Q: What surface does this nanobody cover? The target is a bacterial DUF86 domain-containing protein: MNDRIRKSFLDIISASEEINDFVKDKTFSEFEQSRLLQKALEREFEIVGEALYRIKRIDEEILASVSEYQRIIGFRNILAHGYDIIDERLVWDAVTKHLPVLIKEINHILTT

The starting binder is: EVQLVESGGGLVQAGGSLRLSCVASGILLETNLMAWYRQPPGNERDWVATIYKDKTAYADSVKGRFTVSRDNAKNTLYLQMNSLEPEDTATYYCWDWNENIWGQGTLVTVSS

In silico complex, binder last:
């Protein structure tokens, strides 16, 4: 595995672990009421999406087993444009529904 | 079964207009984050426009010329493309972020 790709996978895992720490024991209602938490998660998703985009540019075939990569890159692209189109529900769904799948698939790649 | 089917592509002269459609089945588009992407010949798929609820966002290259919209009664996503340029030549895809599905694409060719 290319060293830049491995580093980018590790960056994704690190950012994802921070996200999980931030939302630990939180509800959607608590998230919805915290602009600090909202901004922190949005920033972390930008980091995750950018790292996935770097891997895609180097070797997209390695992402064939990462089912969520297009979804996460697409989400980051929208966040980066600054149009305030993304609401709290979409961020929360990305964290609770899609991020766990991404982490599992990346950990599988890193251990095989 | 969830499907997205694009239509409305074709050959058009520079300065002309086209309206693309994306008909969804098996899902309701009403509350989903929907986007248009395009893939120029020999290039990567590029983001064009996004719609979520009553909010829209556009790539700088199409802002002011393209308009994304949705008809909930017809479960259809639209892309109105005005002032077309040869650089707009691409296969246009609709994408549902919530379901992570793509249509088959519709080809737009803009001649000078």
């Amino acid at each position: 595995m290319n060293d830049r790709i491995r580093k980018s996978f590790l960056d994704i895992i690190s950012a994802s672990e921070e996200i999980n720490d931030f939302v630990k024991d939180k509800t959607f209602s608590e998230f919805e009421q915290s602009r600090l938490l909202q901004k922190a998660l949005e920033r972390e998703f930008e980091i995750v999406g950018e790292a996935l985009y770097r891997i895609k540019r180097i070797d997209e075939e390695i992402l064939a087993s990462v089912s969520e990569y297009q979804r996460i890159i697409g989400f980051r692209n929208i966040l980066a444009h600054g149009y305030d189109i993304i609401d709290e529900r979409l961020v929360w769904d990305a964290v609770t529904k899609h991020l766990p799948v991404l982490i599992k698939e990346i950990n599988h790649i890193l251990t095989t | 079964e969830v499907q997205l089917v694009e239509s409305g592509g074709g050959l058009v002269q520079a300065g002309g207009s086209l309206r693309l459609s994306c008909v969804a089945s098996g899902i309701l588009l009403e509350t989903n984050l929907m986007a248009w992407y395009r893939q120029p010949p020999g290039n990567e798929r590029d983001w064009v426009a996004t719609i979520y609820k009553d909010k829209t966002a556009y790539a700088d290259s199409v802002k002011g010329r393209f308009t994304v919209s949705r008809d909930n009664a017809k479960n259809t996503l639209y892309l109105q493309m005005n002032s077309l340029e040869p650089e707009d030549t691409a296969t246009y895809y609709c994408w549902d972020w919530n379901e992570n599905i793509w249509g088959q694409g519709t080809l737009v060719t803009v001649s000078s």

A: It covers a mostly helical patch with an adjoining loop. Target I78, I85 and L90 offer hydrophobic surface, flanked by the charged R71 and D87. Numbering is sequential along each chain, without an antibody scheme. All structures and binding effects here are computed, not measured, and may be mistaken.

Q: Binder N98, in CDR3, makes a backbone hydrogen bond to target R71. Is the N98F variant better, worse or tied?

A: Predicted worse. F98 rests against target L90, but its bond to R71 goes, as does one from neighbouring W97. The ring probably shifts CDR3.

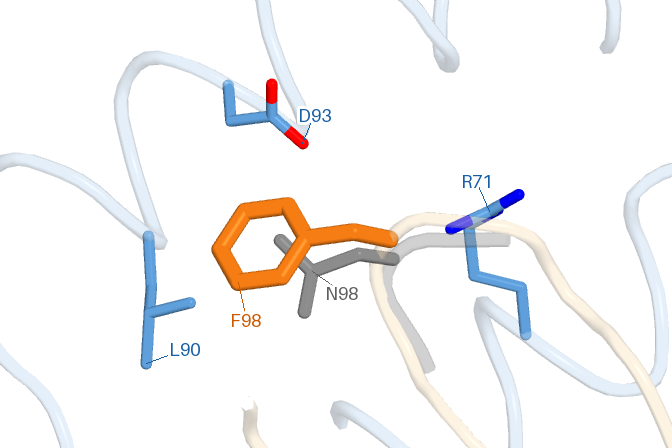
N98F near target R71, L90 and D93, with the old side chain gray, the new one orange and target residues blue. In every panel, a dashed line is a polar contact in that particular model; the description keeps to bonds found in a majority of the models.

Q: Binder L29, in CDR1, has no steady target contact. Assume L29I is introduced. Does predicted binding drop?

A: No, it stays about level. I29 also sits off the interface, which likely explains the tolerance. The starting design remains the parent, the best so far, on which each variant is built.

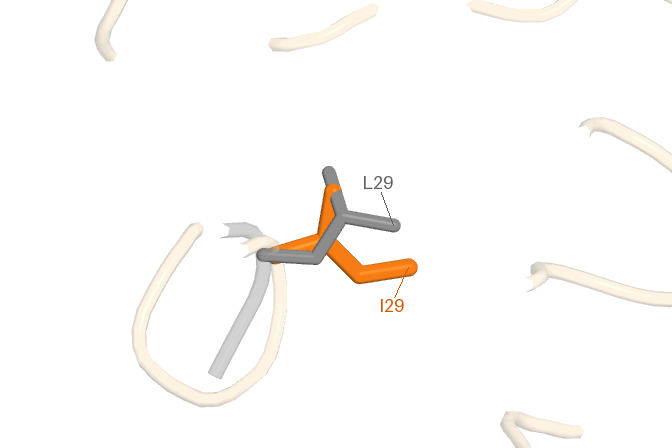
L29I, with no target residue near enough to draw.

Q: Binder Y52, in CDR2, touches target I85, D87 and L90 and hydrogen-bonds to D87. Binder N100 touches target R71 and bonds to the S67 backbone. Should Y52W with N100H go into affinity maturation?

A: No, predicted binding falls sharply, and no reliable complex emerges. Both replacements enlarge hydrogen-bonding residues, so either could be responsible.

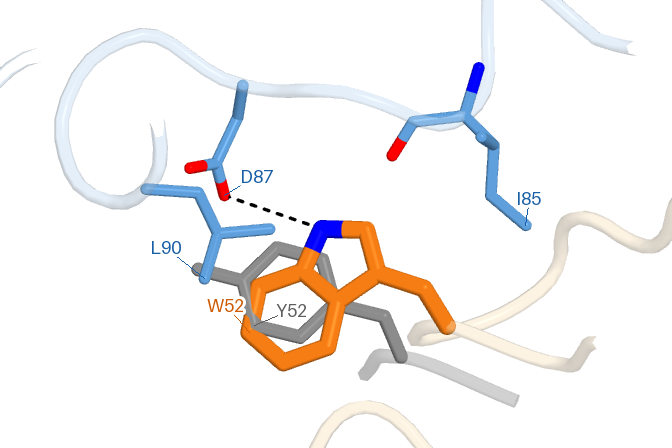
Y52W beside target I85, D87 and L90.

Q: How does Y52G with Y58M rate? It removes that same tyrosine and changes a CDR2 residue with no steady contact.

A: Worse, by prediction. Neither new residue engages the target, and binder K53 loses its salt bridge to target D87. The missing Y52 ring is the likelier cause, though it isn't isolated.

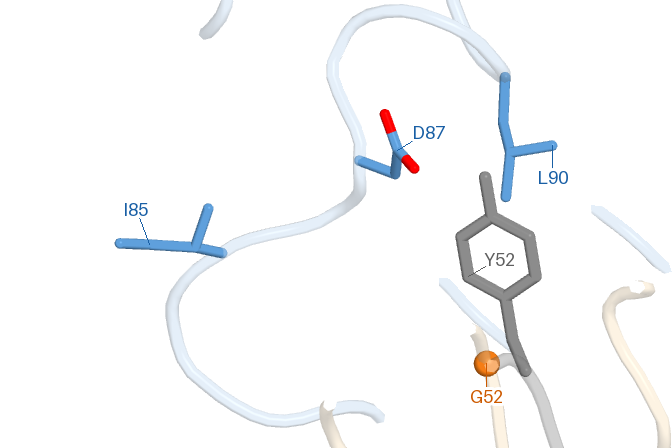
Y52G beside target I85, D87 and L90.

Q: Binder I51 and T56, in CDR2, only graze target I85. Would I51P with T56S lower predicted binding?

A: Yes. Neither keeps a steady contact, and binder Y52 and K55 lose their hydrogen bonds to the target. Proline may distort the strand leading into the loop.

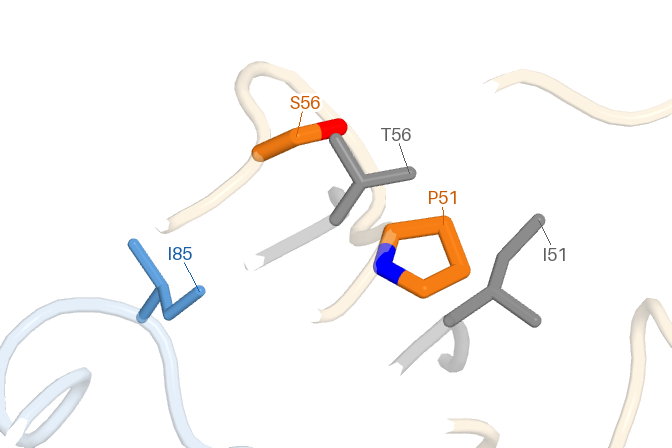
T56S and I51P near target I85.

Q: Binder T50 lies against target I78 and I85, and W95 against R71 and G74. Is T50Q with W95F worth advancing?

A: No, it is predicted to be far worse, with no dependable placement. A longer polar residue may suit the isoleucines poorly, or the smaller ring may leave a gap.

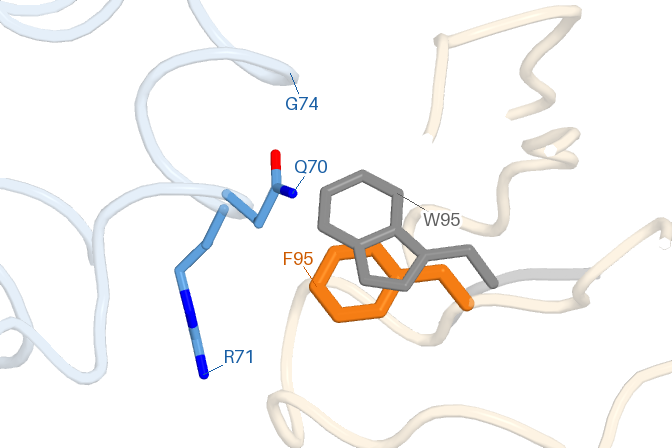
W95F near target Q70, R71 and G74.

Q: Binder L33, in CDR1, touches target I78 and L90. Binder K55 touches target I85 and bonds to the D84 backbone. Better, worse or tied for L33F with K55S?

A: Far worse in the prediction, which yields no trustworthy pose. Serine probably cannot match lysine's reach, but the pair doesn't separate the two effects.

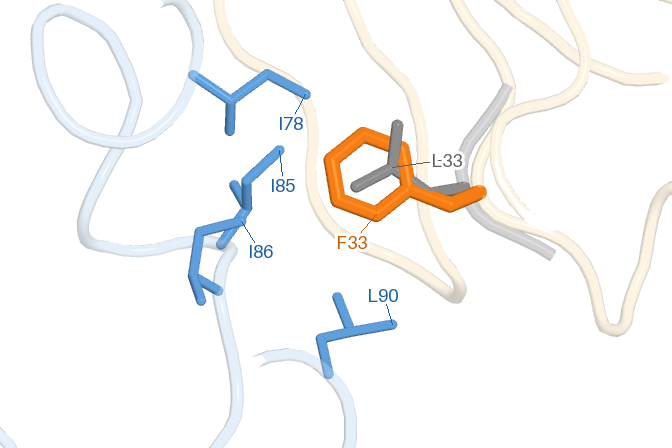
L33F near target I78, I85, I86 and L90.

Q: Binder Y58 has no steady contact. Suppose Y58P goes in alone. Is binding expected to drop?

A: No, it is expected to rise, and this becomes the parent. P58 lies against target Y83 and makes a backbone hydrogen bond to it. Binder R45 and W47 gain target K56 and N77, respectively, although L33 lets go of I78. Proline's rigid ring may set the backbone in a shape that suits Y83.

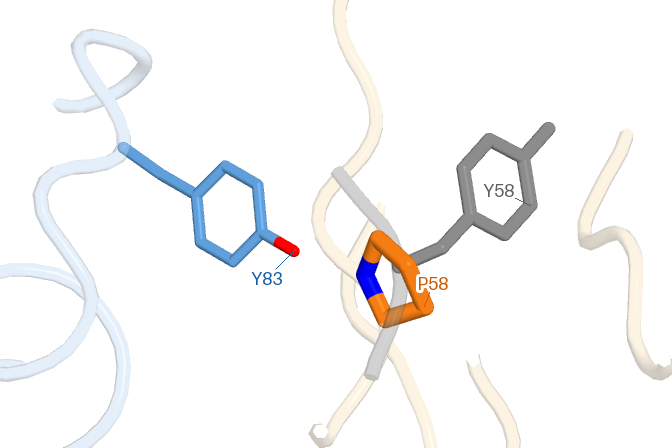
Y58P beside target Y83.

Q: Now binder L33 touches target L90, and binder A57 touches target Y83. Should L33V with A57G be kept?

A: No, it seems to undermine predicted binding severely. V33 still reaches L90, but G57 merely brushes target I85, and binder Y52 loses its bond to D87. Less bulk and a floppier backbone may both loosen the fit.

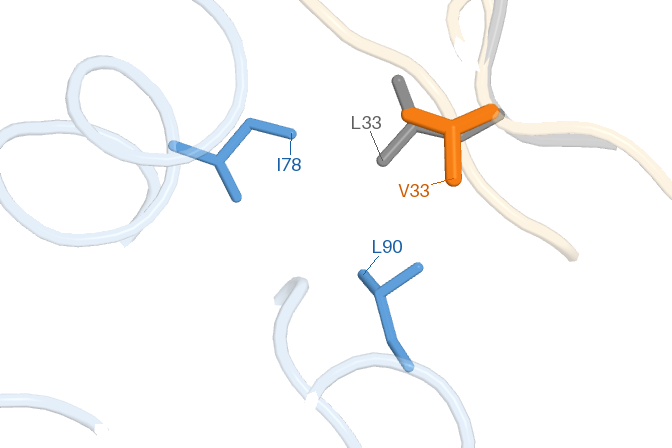
L33V near target I78 and L90.

Q: Binder T56 grazes target Y83 and I85, while P58 holds Y83. How would you tag T56V with P58V?

A: Predicted worse. V56 only skims I85, V58 has no steady contact, and binder R45 loses its bond to target K56. Giving up proline's contact with Y83 is a plausible cause.

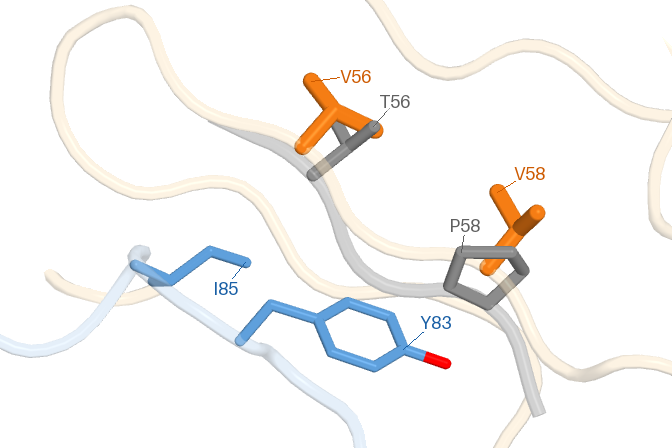
P58V and T56V near target Y83 and I85.

Q: Binder A57 sits against target Y83. Does A57V reduce predicted binding?

A: Yes. V57 touches both Y83 and I85, but binder P58 loses Y83 entirely. The branched side chain apparently gains a contact at its neighbour's expense.

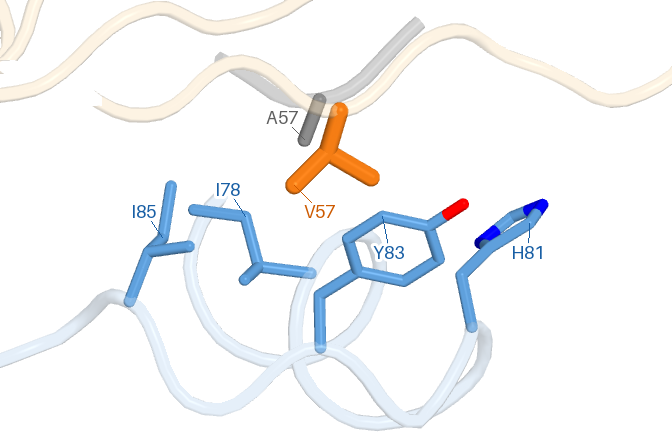
A57V among target I78, H81, Y83 and I85.

Q: Binder N98 still bonds to target R71. Does N98F merit inclusion on this parent?

A: No, predicted binding is much weaker. Again F98 finds target L90, while both it and binder W97 lose a bond to R71. The hydrophobic contact seems a poor trade.

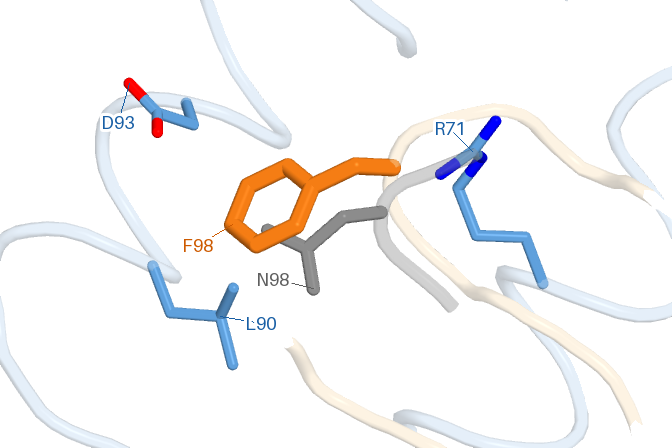
N98F near target R71, L90 and D93.

Q: Binder Y52 spans target I85, D87 and L90. What is the verdict on Y52T alone?

A: Far worse, as modelled. T52 keeps only I85, and binder P58 comes away from target Y83. Threonine has a hydroxyl too, but is probably too short to reach D87.

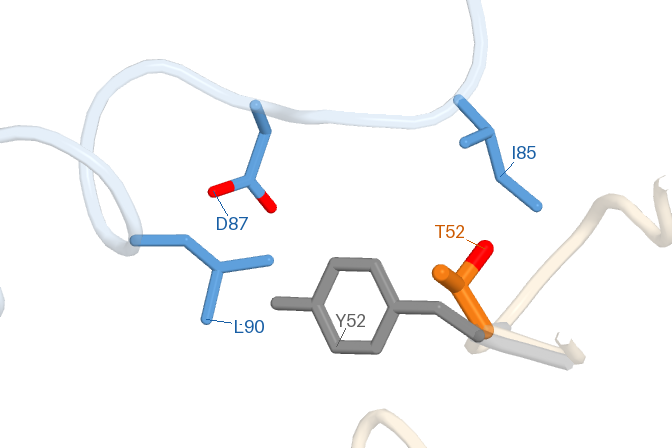
Y52T beside target I85, D87 and L90.

Q: Binder K55 bonds to the target's D84 backbone and lies along I85. With K55W, does predicted binding fall?

A: Yes, steeply, and no convincing pose remains. A rigid indole likely cannot mimic lysine's slender chain and hydrogen-bonding tip.

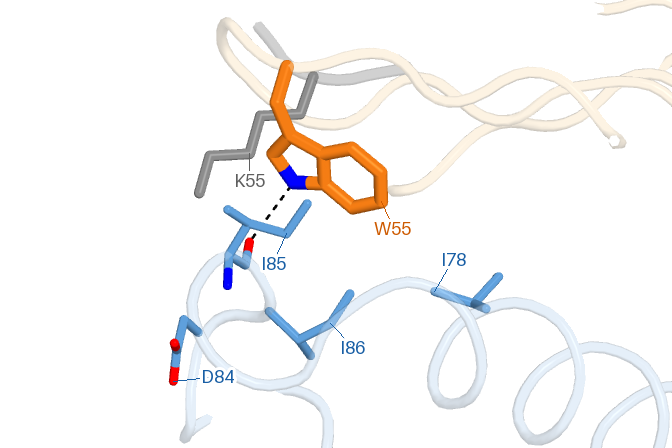
K55W near target I78, D84, I85 and I86.

Q: Binder P58 contacts target Y83. Should P58V go forward by itself?

A: No, it is predicted to weaken binding. V58 leaves the target, and binder A57, R45 and W47 each lose a contact. So this replacement is harmful without T56V, suggesting that proline supplies shape as well as hydrophobicity.

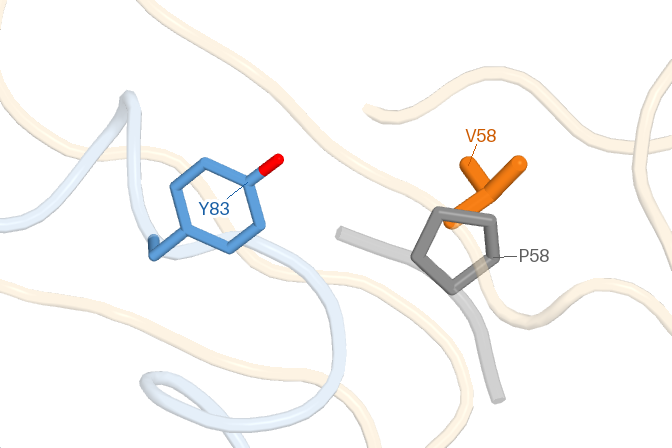
P58V beside target Y83.

Q: Binder L33 touches target L90, and D54, in CDR2, has no steady contact. Where does L33F with D54G land?

A: Predicted better, making it the new parent. F33 spans target I78 and L90, while G54 makes no steady contact. In the binder's framework, Y37 gains a hydrogen bond to target N77, and W47 reaches I78. The ring may fill a hydrophobic gap and glycine may ease the turn, but neither is tested alone. The earlier L33F result may therefore reflect K55S, or the different parent.

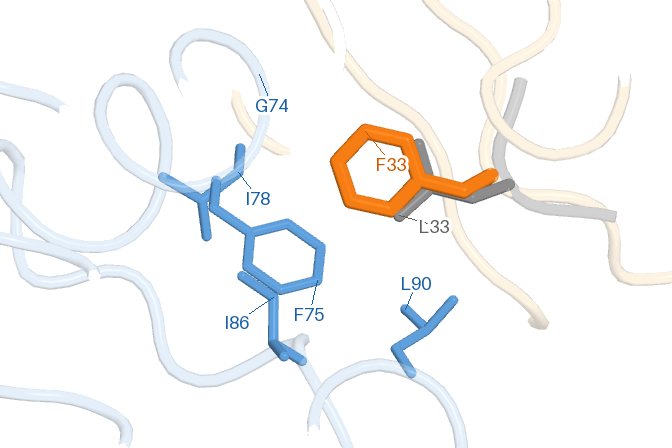
L33F among target G74, F75, I78, I86 and L90.

Q: Binder A57 touches target Y83, and N98 bonds to target R71. Assume A57V and N98F are combined here. Is a drop predicted?

A: Yes. V57 trades Y83 for target I78, H81, G82 and I85, while F98 keeps the R71 bond and adds L90. Binder W47 loses I78, and W97 loses F75. These contacts don't clearly explain the drop, though each replacement also fared poorly alone.

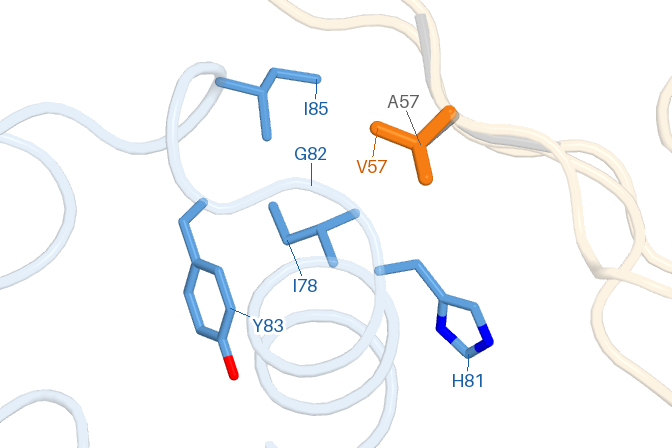
A57V among target I78, H81, G82, Y83 and I85.

Q: Which design is best overall?

A: The one carrying L33F, D54G and Y58P, predicted to bind far better than the start, with a confidently modelled interface: EVQLVESGGGLVQAGGSLRLSCVASGILLETNFMAWYRQPPGNERDWVATIYKGKTAPADSVKGRFTVSRDNAKNTLYLQMNSLEPEDTATYYCWDWNENIWGQGTLVTVSS

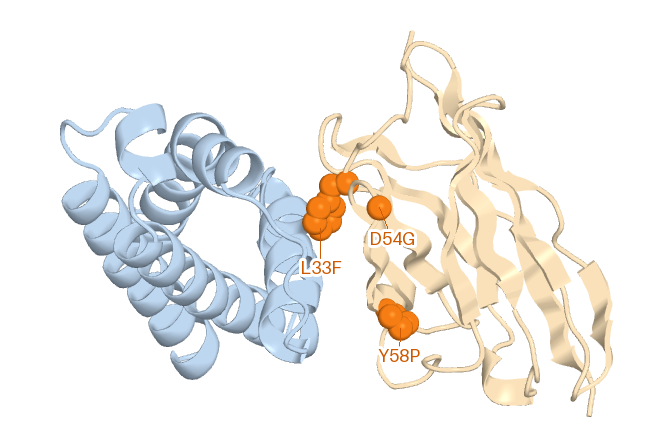
The final complex, with the target pale blue, the binder pale orange and side chains that differ from the start as orange spheres.

Q: What does this target want from a binder?

A: The predictions favor aromatic cover for target I78 and L90, supplied by binder F33 (alongside G54), W47 and Y52. Along the target's loop, they favor tyrosine at binder 52 and lysine at 53 for D87, lysine at 55 for the D84 backbone, and a small alanine at 57 followed by proline for Y83. Around target R71, the best design keeps binder W95, W97, N98 and N100, combining broad rings with hydrogen bonds, though only N98 is varied alone.

They disfavor shrinking binder Y52, placing tryptophan at 55, valine at 57 or 58, or phenylalanine at 98. Extra hydrophobic contact tends not to pay when it displaces neighbouring contacts or hydrogen bonds.